# Nanobody variants against a SAV-6107-like HEPN domain

The target is a SAV-6107-like HEPN domain-containing protein from Pseudonocardia sp. 73-21.

Target sequence: MVMGTPLSATSQRRIRVLLVRQDLELLAADLLRAAEGGVAADRTHAYIRSRLLLVAAGASGEEWLQLRNVARRAGTVYRETSDVLHSNRAFGDVPEVLVTEWEEVVATLRAAVAEKLQPMSAEGIEQ

Starting nanobody, numbered sequentially along the chain: DVQLQASGGGSVQAGGSLRLSCVASQNVSSFDTLGWYRQVPGSQRERVALIIGSLLIYAGSVEGRFTISRDNAKNSIYLQMNNLKPEDSAVYYCRARRGNTYWGQGTQVTVSS

Modelled complex:
């Protein structure tokens, strides 16, 4: 926290965008590690999207469709945040509604990943 | 510091309906996951229905018959159970997660044929 000199709204939103991307990368890595170890440090959009789709592995029916759709949307978020941050587009202020929407996608995916990876024997007993 | 209070269980004939309620001591919108589980004596607790962000996820055995919902103004989550079958008989538990996982006490549902 910087006392007496707050970050601009634009700077705050750019930090949130970076955190969205970091979270997606960490979730992709967690899903890959749980499945069977994998290739580290690949940050291409296709690589991240394919790893996020692992959240749906093992599900069936409507659950599979919902998880797949969240993962596909998260892959799109990863691409869109790249466009905001990289020099191949003019950097401008990112609308608050868009950043909030991206954060909601990540929050939903994070909770779904946590549900998938949580040890059932340790948490399935009543307390 | 989080308390969950489940209610609404009871006895009903097959084909009947019940509505379970779970009141939280804190704002239900603050949790990333809300849900209902059930347990038959001698078995592991099984997932029935979850709210994960905007997703609603149901066990295959209850899909189309049960509906999970929440009411943020009442700090409550609900499970509407329709077309109940004897195999739905169990103790039902509500669950909420925000980092830690919190469980309510059970409410018994008994469905007679």
């Amino acid at each position: 926290m910087v006392m007496g000199t707050p970050l601009s709204a634009t700077s705050q939103r750019r930090i949130r965008v970076l955190l969205v991307r970091q979270d997606l990368e960490l979730l992709a890595a967690d899903l890959l590690r749980a499945a069977e170890g994998g290739v580290a440090a690949d940050r291409t959009h296709a690589y991240i999207r394919s790893r996020l789709l692992l959240v749906a592995a093992g599900a069936s029916g409507e659950e599979w469709l919902q998880l797949r759709n969240v993962a596909r949307r998260a892959g799109t978020v990863y691409r869109e945040t790249s466009d905001v941050l990289h020099s191949n587009r003019a950097f401008g202020d990112v609308p608050e509604v868009l950043v909030t929407e991206w954060e909601e996608v990540v929050a939903t995916l994070r909770a779904a990943v946590a549900e998938k990876l949580q040890p059932m024997s340790a948490e399935g007993i009543e307390q | 510091d989080v308390q969950l209070q489940a209610s609404g269980g009871g006895s009903v004939q097959a084909g009947g309906s019940l509505r379970l309620s779970c009141v939280a001591s804190q704002n239900v919108s603050s949790f990333d996951t809300l849900g209902w589980y059930r347990q038959v004596p001698g078995s592991q607790r099984e997932r029935v229905a979850l709210i994960i962000g905007s997703l609603l996820i149901y066990a295959g055995s209850v899909e189309g018959r049960f509906t999970i919902s929440r009411d943020n103004a009442k700090n409550s989550i609900y499970l509407q159970m329709n077309n109940l079958k004897p195999e739905d008989s169990a103790v039902y538990y509500c669950r909420a997660r925000r980092g830690n996982t919190y469980w309510g006490q059970g409410t018994q549902v008994t469905v007679s044929s």

All structures and binding effects described here are computed, not measured.

## 1. Positions 32 and 97

Changing the binder's D to Y at position 32 and R to N at position 97 is predicted to destabilize the complex severely. In CDR1, D32 rests against target A111. In CDR3, R97 salt-bridges target E115, hydrogen-bonds to Q118 and the A111 backbone, and packs on A114. Short, neutral asparagine cannot supply that salt bridge, though the variant's uncertain placement leaves either substitution suspect.

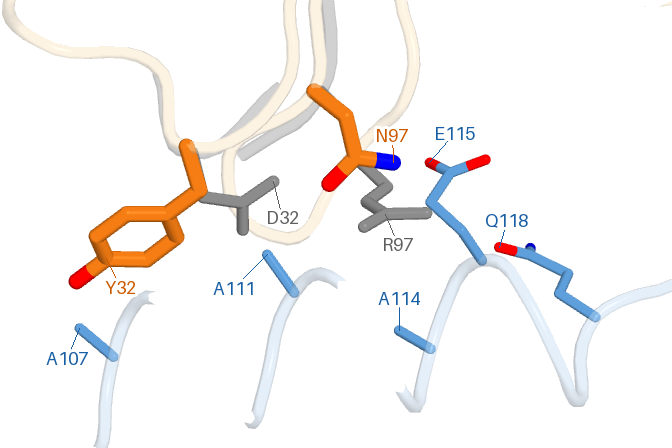
R to N at 97 and D to Y at 32 near target A111 and E115, with old side chains gray, new ones orange and target residues blue. Each close-up shows one of several predicted models, with close polar atoms joined by dashes; the text follows the consensus of the predictions, so the two can differ.

## 2. Positions 50, 55 and 56

A CDR2 variant with L to Y at position 50, L to P at 55 and L to G at 56 ranks far lower. Originally, L50 touches target E115, L55 lies against V70 and T108, and the L56 backbone hydrogen-bonds to Q66. No reliable pose emerges, perhaps because adjacent proline and glycine disturb the backbone.

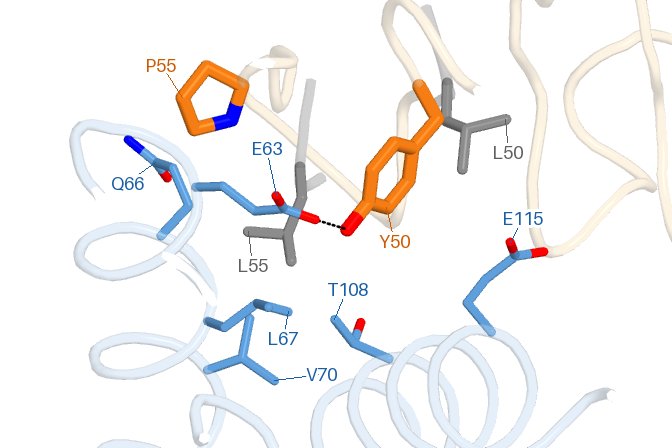
L to P at 55 and L to Y at 50, with target V70, T108 and E115.

## 3. Positions 54 and 56

With S to D at position 54 and L to F at 56, the design ranks lower and its placement is uncertain. S54 only grazes target T108, where a charge may be unwelcome. Phenylalanine could in principle keep the backbone bond to target Q66, but the effects are not separated.

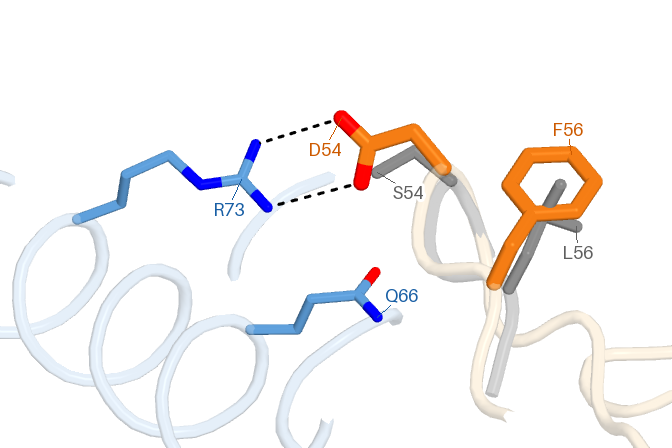
S to D at 54 and L to F at 56, with target Q66 and R73.

## 4. Positions 95 and 97

Substituting R to G at position 95 and R to T at 97 is predicted to destabilize the complex greatly. Both arginines pair with target E115 in the starting design. Leaving that carboxylate without its positive partners plausibly explains why no convincing pose remains.

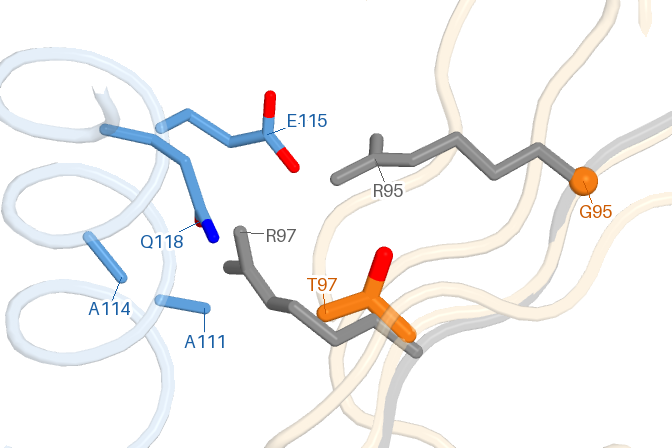
R to T at 97 and R to G at 95, overlaid on the earlier pose beside target E115 and Q118.

## 5. Position 33

On its own, T to Y at position 33 ranks far lower. The compact threonine sits against target E115, and with tyrosine the binder has no dependable placement. There is probably too little room here for an aromatic ring.

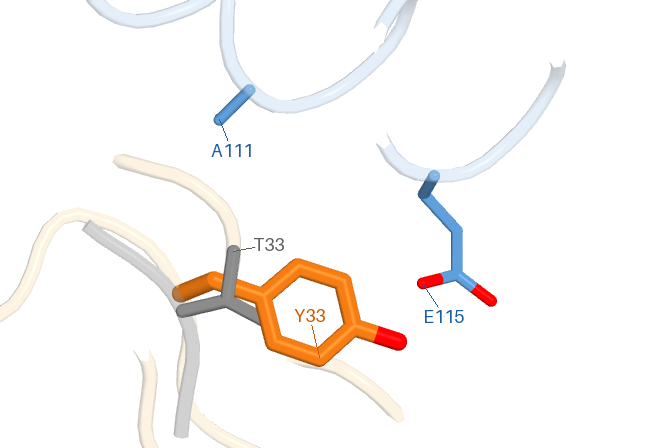
T to Y at 33, with target A111 and E115.

## 6. Positions 56 and 97

A large predicted destabilization follows L to E at position 56 with R to F at 97. The pose is unresolved, but phenylalanine can replace neither the charge nor the hydrogen bonds of R97. The new glutamate may also suit the acidic helix bearing target E62 and E63 poorly.

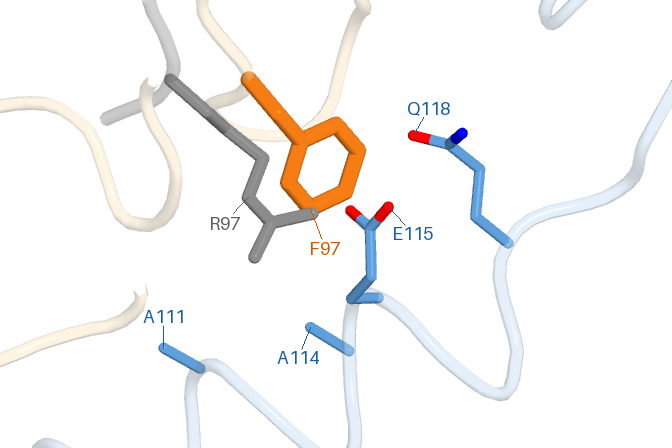
R to F at 97, with target A111, A114, E115 and Q118.

## 7. Positions 55, 56 and 57

The variant combining L to H at position 55, L to A at 56 and I to L at 57 ranks far lower, with no trustworthy pose. Histidine puts a polar ring where leucine covers target V70 and T108. Even leucine at 57 could alter how the isoleucine's branch fits against target E63.

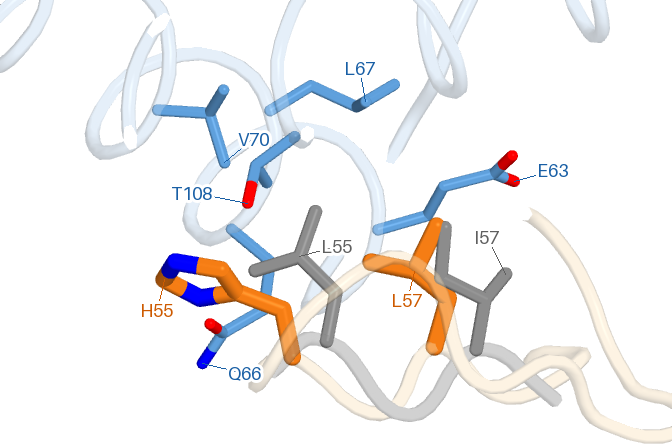
L to H at 55 and I to L at 57, with target E63, V70 and T108.

## 8. Positions 52 and 56

Together, I to Y at position 52 and L to E at 56 are predicted to destabilize the complex sharply. I52 packs against target A111 and A112, whose small side chains allow a close approach to the helix. Tyrosine may obstruct it, although the placement is unclear and the glutamate could contribute.

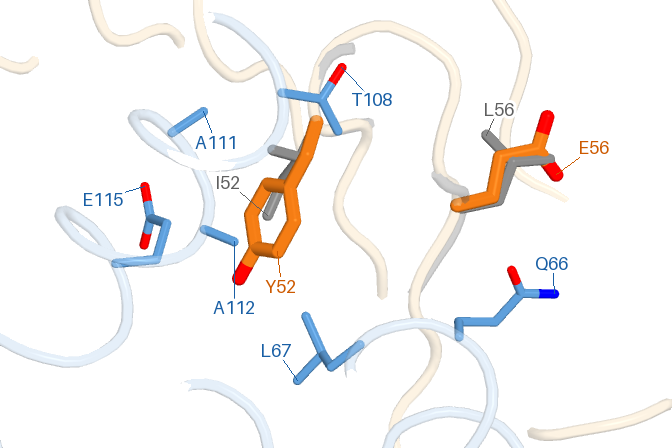
I to Y at 52 and L to E at 56, with target Q66, A111 and A112.

## 9. Positions 32, 54 and 95

Introducing D to Y at position 32, S to G at 54 and R to K at 95 gives a much lower rank and no credible pose. Lysine keeps the charge that R95 offers target E115, but lacks its forked hydrogen-bonding tip. Bulk beside target A111 or a looser CDR2 could equally be responsible.

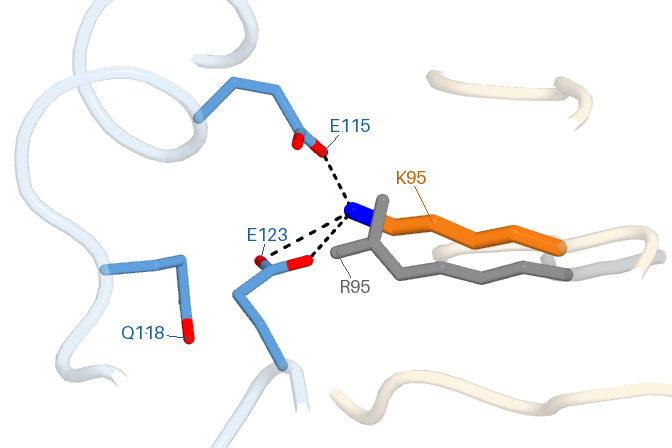
R to K at 95, with target E115, Q118 and E123.

## 10. Positions 95 and 97

R to G at position 95, now with R to S at 97, ranks far lower and cannot be placed reliably. Like threonine, serine offers a short hydroxyl in place of a long cation, reinforcing the inference that target E115 needs these arginines. The starting design remains the current lead.

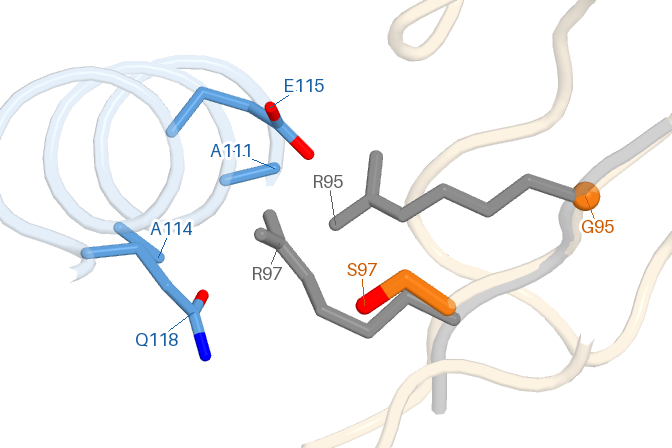
R to S at 97 and R to G at 95, overlaid on the earlier pose beside target A114 and E115.

## 11. Positions 50 and 56

Pairing L to K at position 50 with L to F at 56 is predicted to stabilize the complex. Where leucine merely touches target E115, K50 forms a salt bridge. F56 keeps the backbone bond to target Q66, and binder S54 gains a backbone hydrogen bond to target T108. Since F56 is tolerated here, D54 looks the likelier problem in variant 3. Both substitutions enter the current lead.

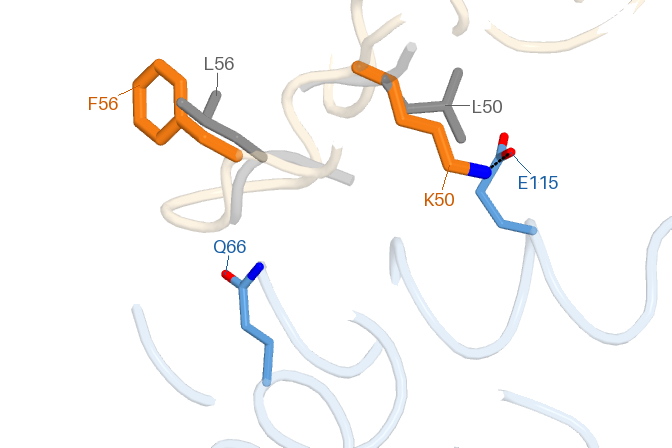
L to K at 50 and L to F at 56, with target Q66 and E115.

## 12. Positions 50 and 99

Reverting K to L at position 50 while adding G to S at 99 leaves the rank essentially unchanged. The lysine's salt bridge disappears, as do the S54 backbone bond and the contact of binder D32 with target A111. Neither residue at 99 engages the target steadily. The contacts do not explain the tie, which cautions against crediting K50 alone for the previous gain. The current lead keeps K50 and G99.

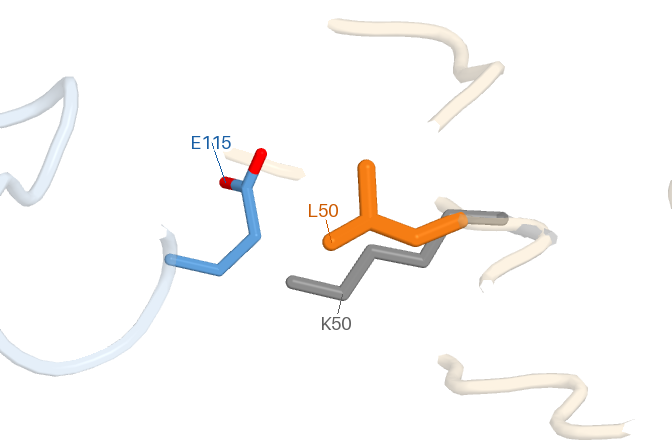
K to L at 50, beside target E115.

## 13. Position 32

The single substitution D to A at position 32 ranks lower. Alanine scarcely reaches target A111, which the aspartate packs against. Binder R97 gains a hydrogen bond to the target's A114 backbone and packing on Q118, but these apparently do not compensate.

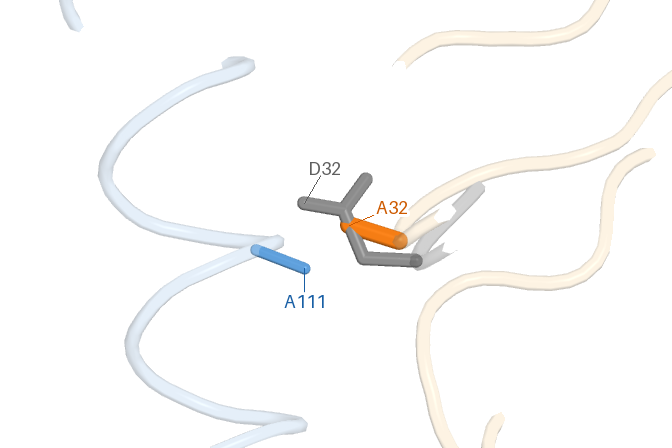
D to A at 32, beside target A111.

## 14. Positions 32, 100 and 101

When D to A at position 32 accompanies N to R at 100 and T to I at 101, the design ranks higher. T101 only brushes target E126, whereas I101 packs on M120, a natural hydrophobic partner. Binder T33 now hydrogen-bonds to target E115, R95 to the P119 backbone and R97 to the Q118 backbone.

A32 still hardly meets the target, and position 100 has no steady contact before or after. Because A32 alone ranks lower, the gain probably comes from the CDR3 pair, with I101 the more visible contributor. All three pass into the current lead.

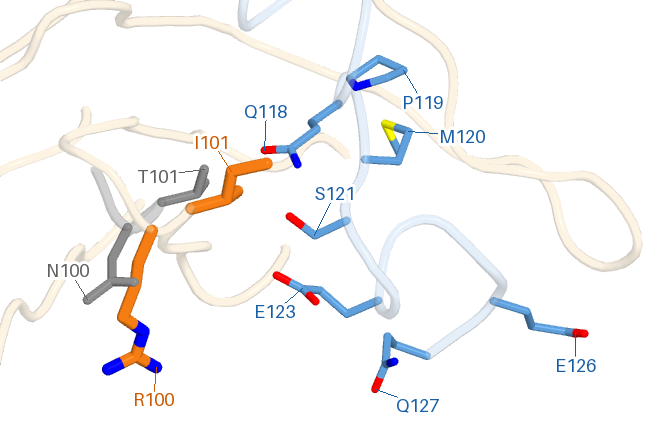
T to I at 101 and N to R at 100, with target P119, M120, E123 and E126.

## 15. Position 52

Trimming I to V at position 52 is predicted to stabilize the complex. Valine stays against target A111 and A112 but drops the contact with E115 that isoleucine makes in the current lead. Binder S54 adds a further hydrogen bond to target T108, suggesting that the smaller side chain lets CDR2 seat better. V52 is carried forward.

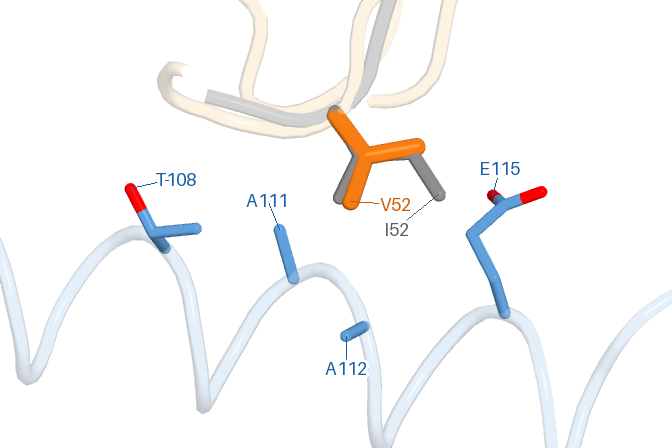
I to V at 52, with target T108, A111, A112 and E115.

## 16. Positions 53 and 101

G to F at position 53 with I to F at 101 ranks far lower, leaving the pose undetermined. G53 lies just at the surface of target T108 and A111, where a ring may crowd the helix. F101 might also fit target M120 less well than isoleucine does.

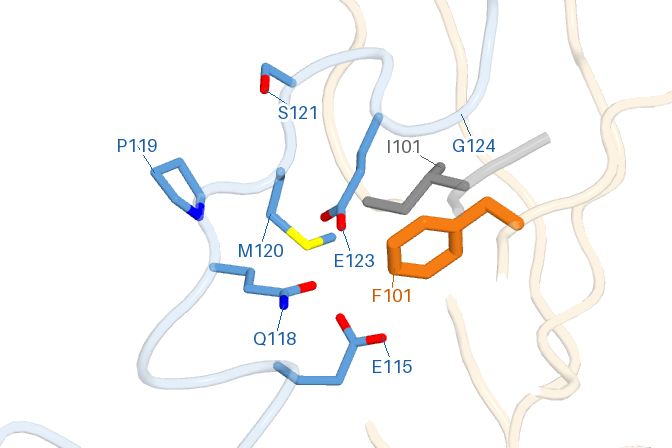
I to F at 101, with target P119, M120 and S121.

## 17. Positions 55, 56 and 100

The combination of L to P at position 55, F to P at 56 and R to T at 100 is predicted to destabilize the complex heavily. In the current lead, L55 packs on target Q66 and T108, while R100 only skims E123. No firm pose results. Consecutive prolines restrict the backbone and lack amide hydrogens, so they likely disrupt the bond from position 56 to target Q66.

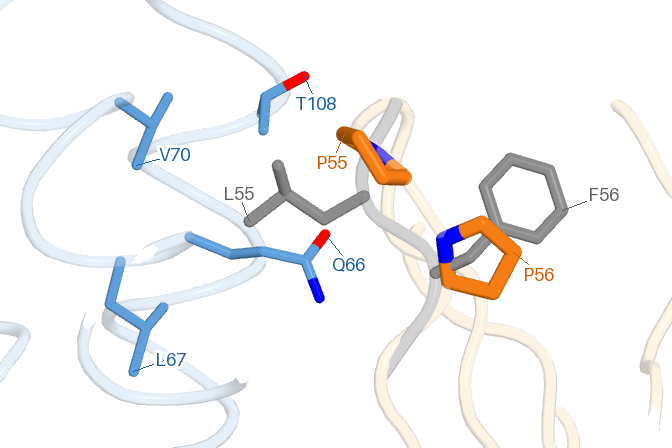
L to P at 55 and F to P at 56, overlaid on the earlier pose beside target Q66 and T108.

## 18. Position 53

With G to K at position 53 alone, the variant ranks lower. Lysine packs on target A107 and T108, which glycine cannot fill out, and binder R97 gains a bond to the target's A114 backbone. However, binder S54 loses its hydrogen bonding to target T108, and that seems to outweigh the added packing.

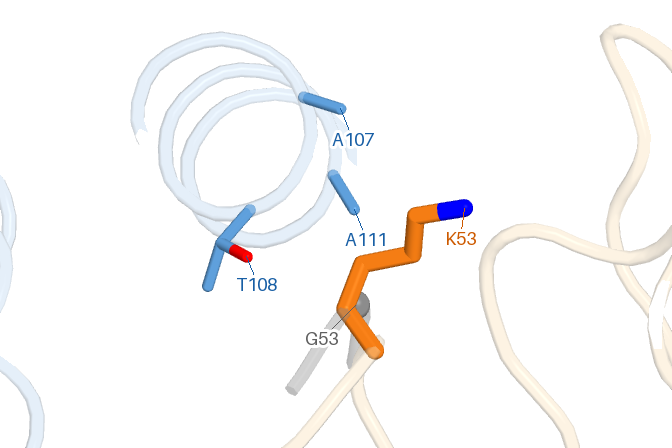
G to K at 53, with target A107, T108 and A111.

## What this target wants from a binder

Variant 15 is the best design overall. It carries A32, K50, V52, F56, R100 and I101, and ranks far above the start with a confidently predicted interface.

Final sequence: DVQLQASGGGSVQAGGSLRLSCVASQNVSSFATLGWYRQVPGSQRERVAKIVGSLFIYAGSVEGRFTISRDNAKNSIYLQMNNLKPEDSAVYYCRARRGRIYWGQGTQVTVSS

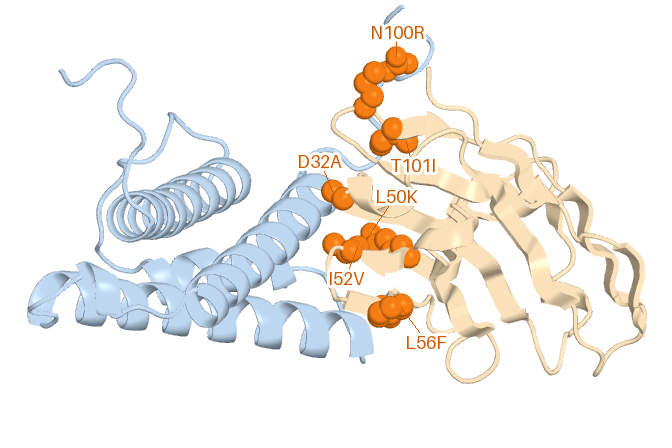
The whole final complex, with the target pale blue, the binder pale orange and side chains that differ from the start as orange spheres.

The predictions favor long, positive side chains around target E115, above all binder R95 and R97, which also bond to the backbone of the following loop. A compact T33 adds a hydrogen bond to E115. K50 supplies another salt bridge, though its own benefit is unproven.

Along the target's T108 to A112 stretch, they favor small binder residues: valine at 52, glycine at 53 and a serine at 54 that hydrogen-bonds to T108. Binder L55 and I57 provide aliphatic packing, the backbone at 56 holds target Q66, and framework R47 pairs with target E63. Target M120 is met by hydrophobic side chains, binder I101 and W103.

The predictions disfavor tyrosine at binder position 33 and lysine at 53. Less certainly, because these changes come only in combinations, they argue against replacing R95 or R97, aromatic rings at 52 or 53, acids at 54 or 56, and proline at 55 or 56.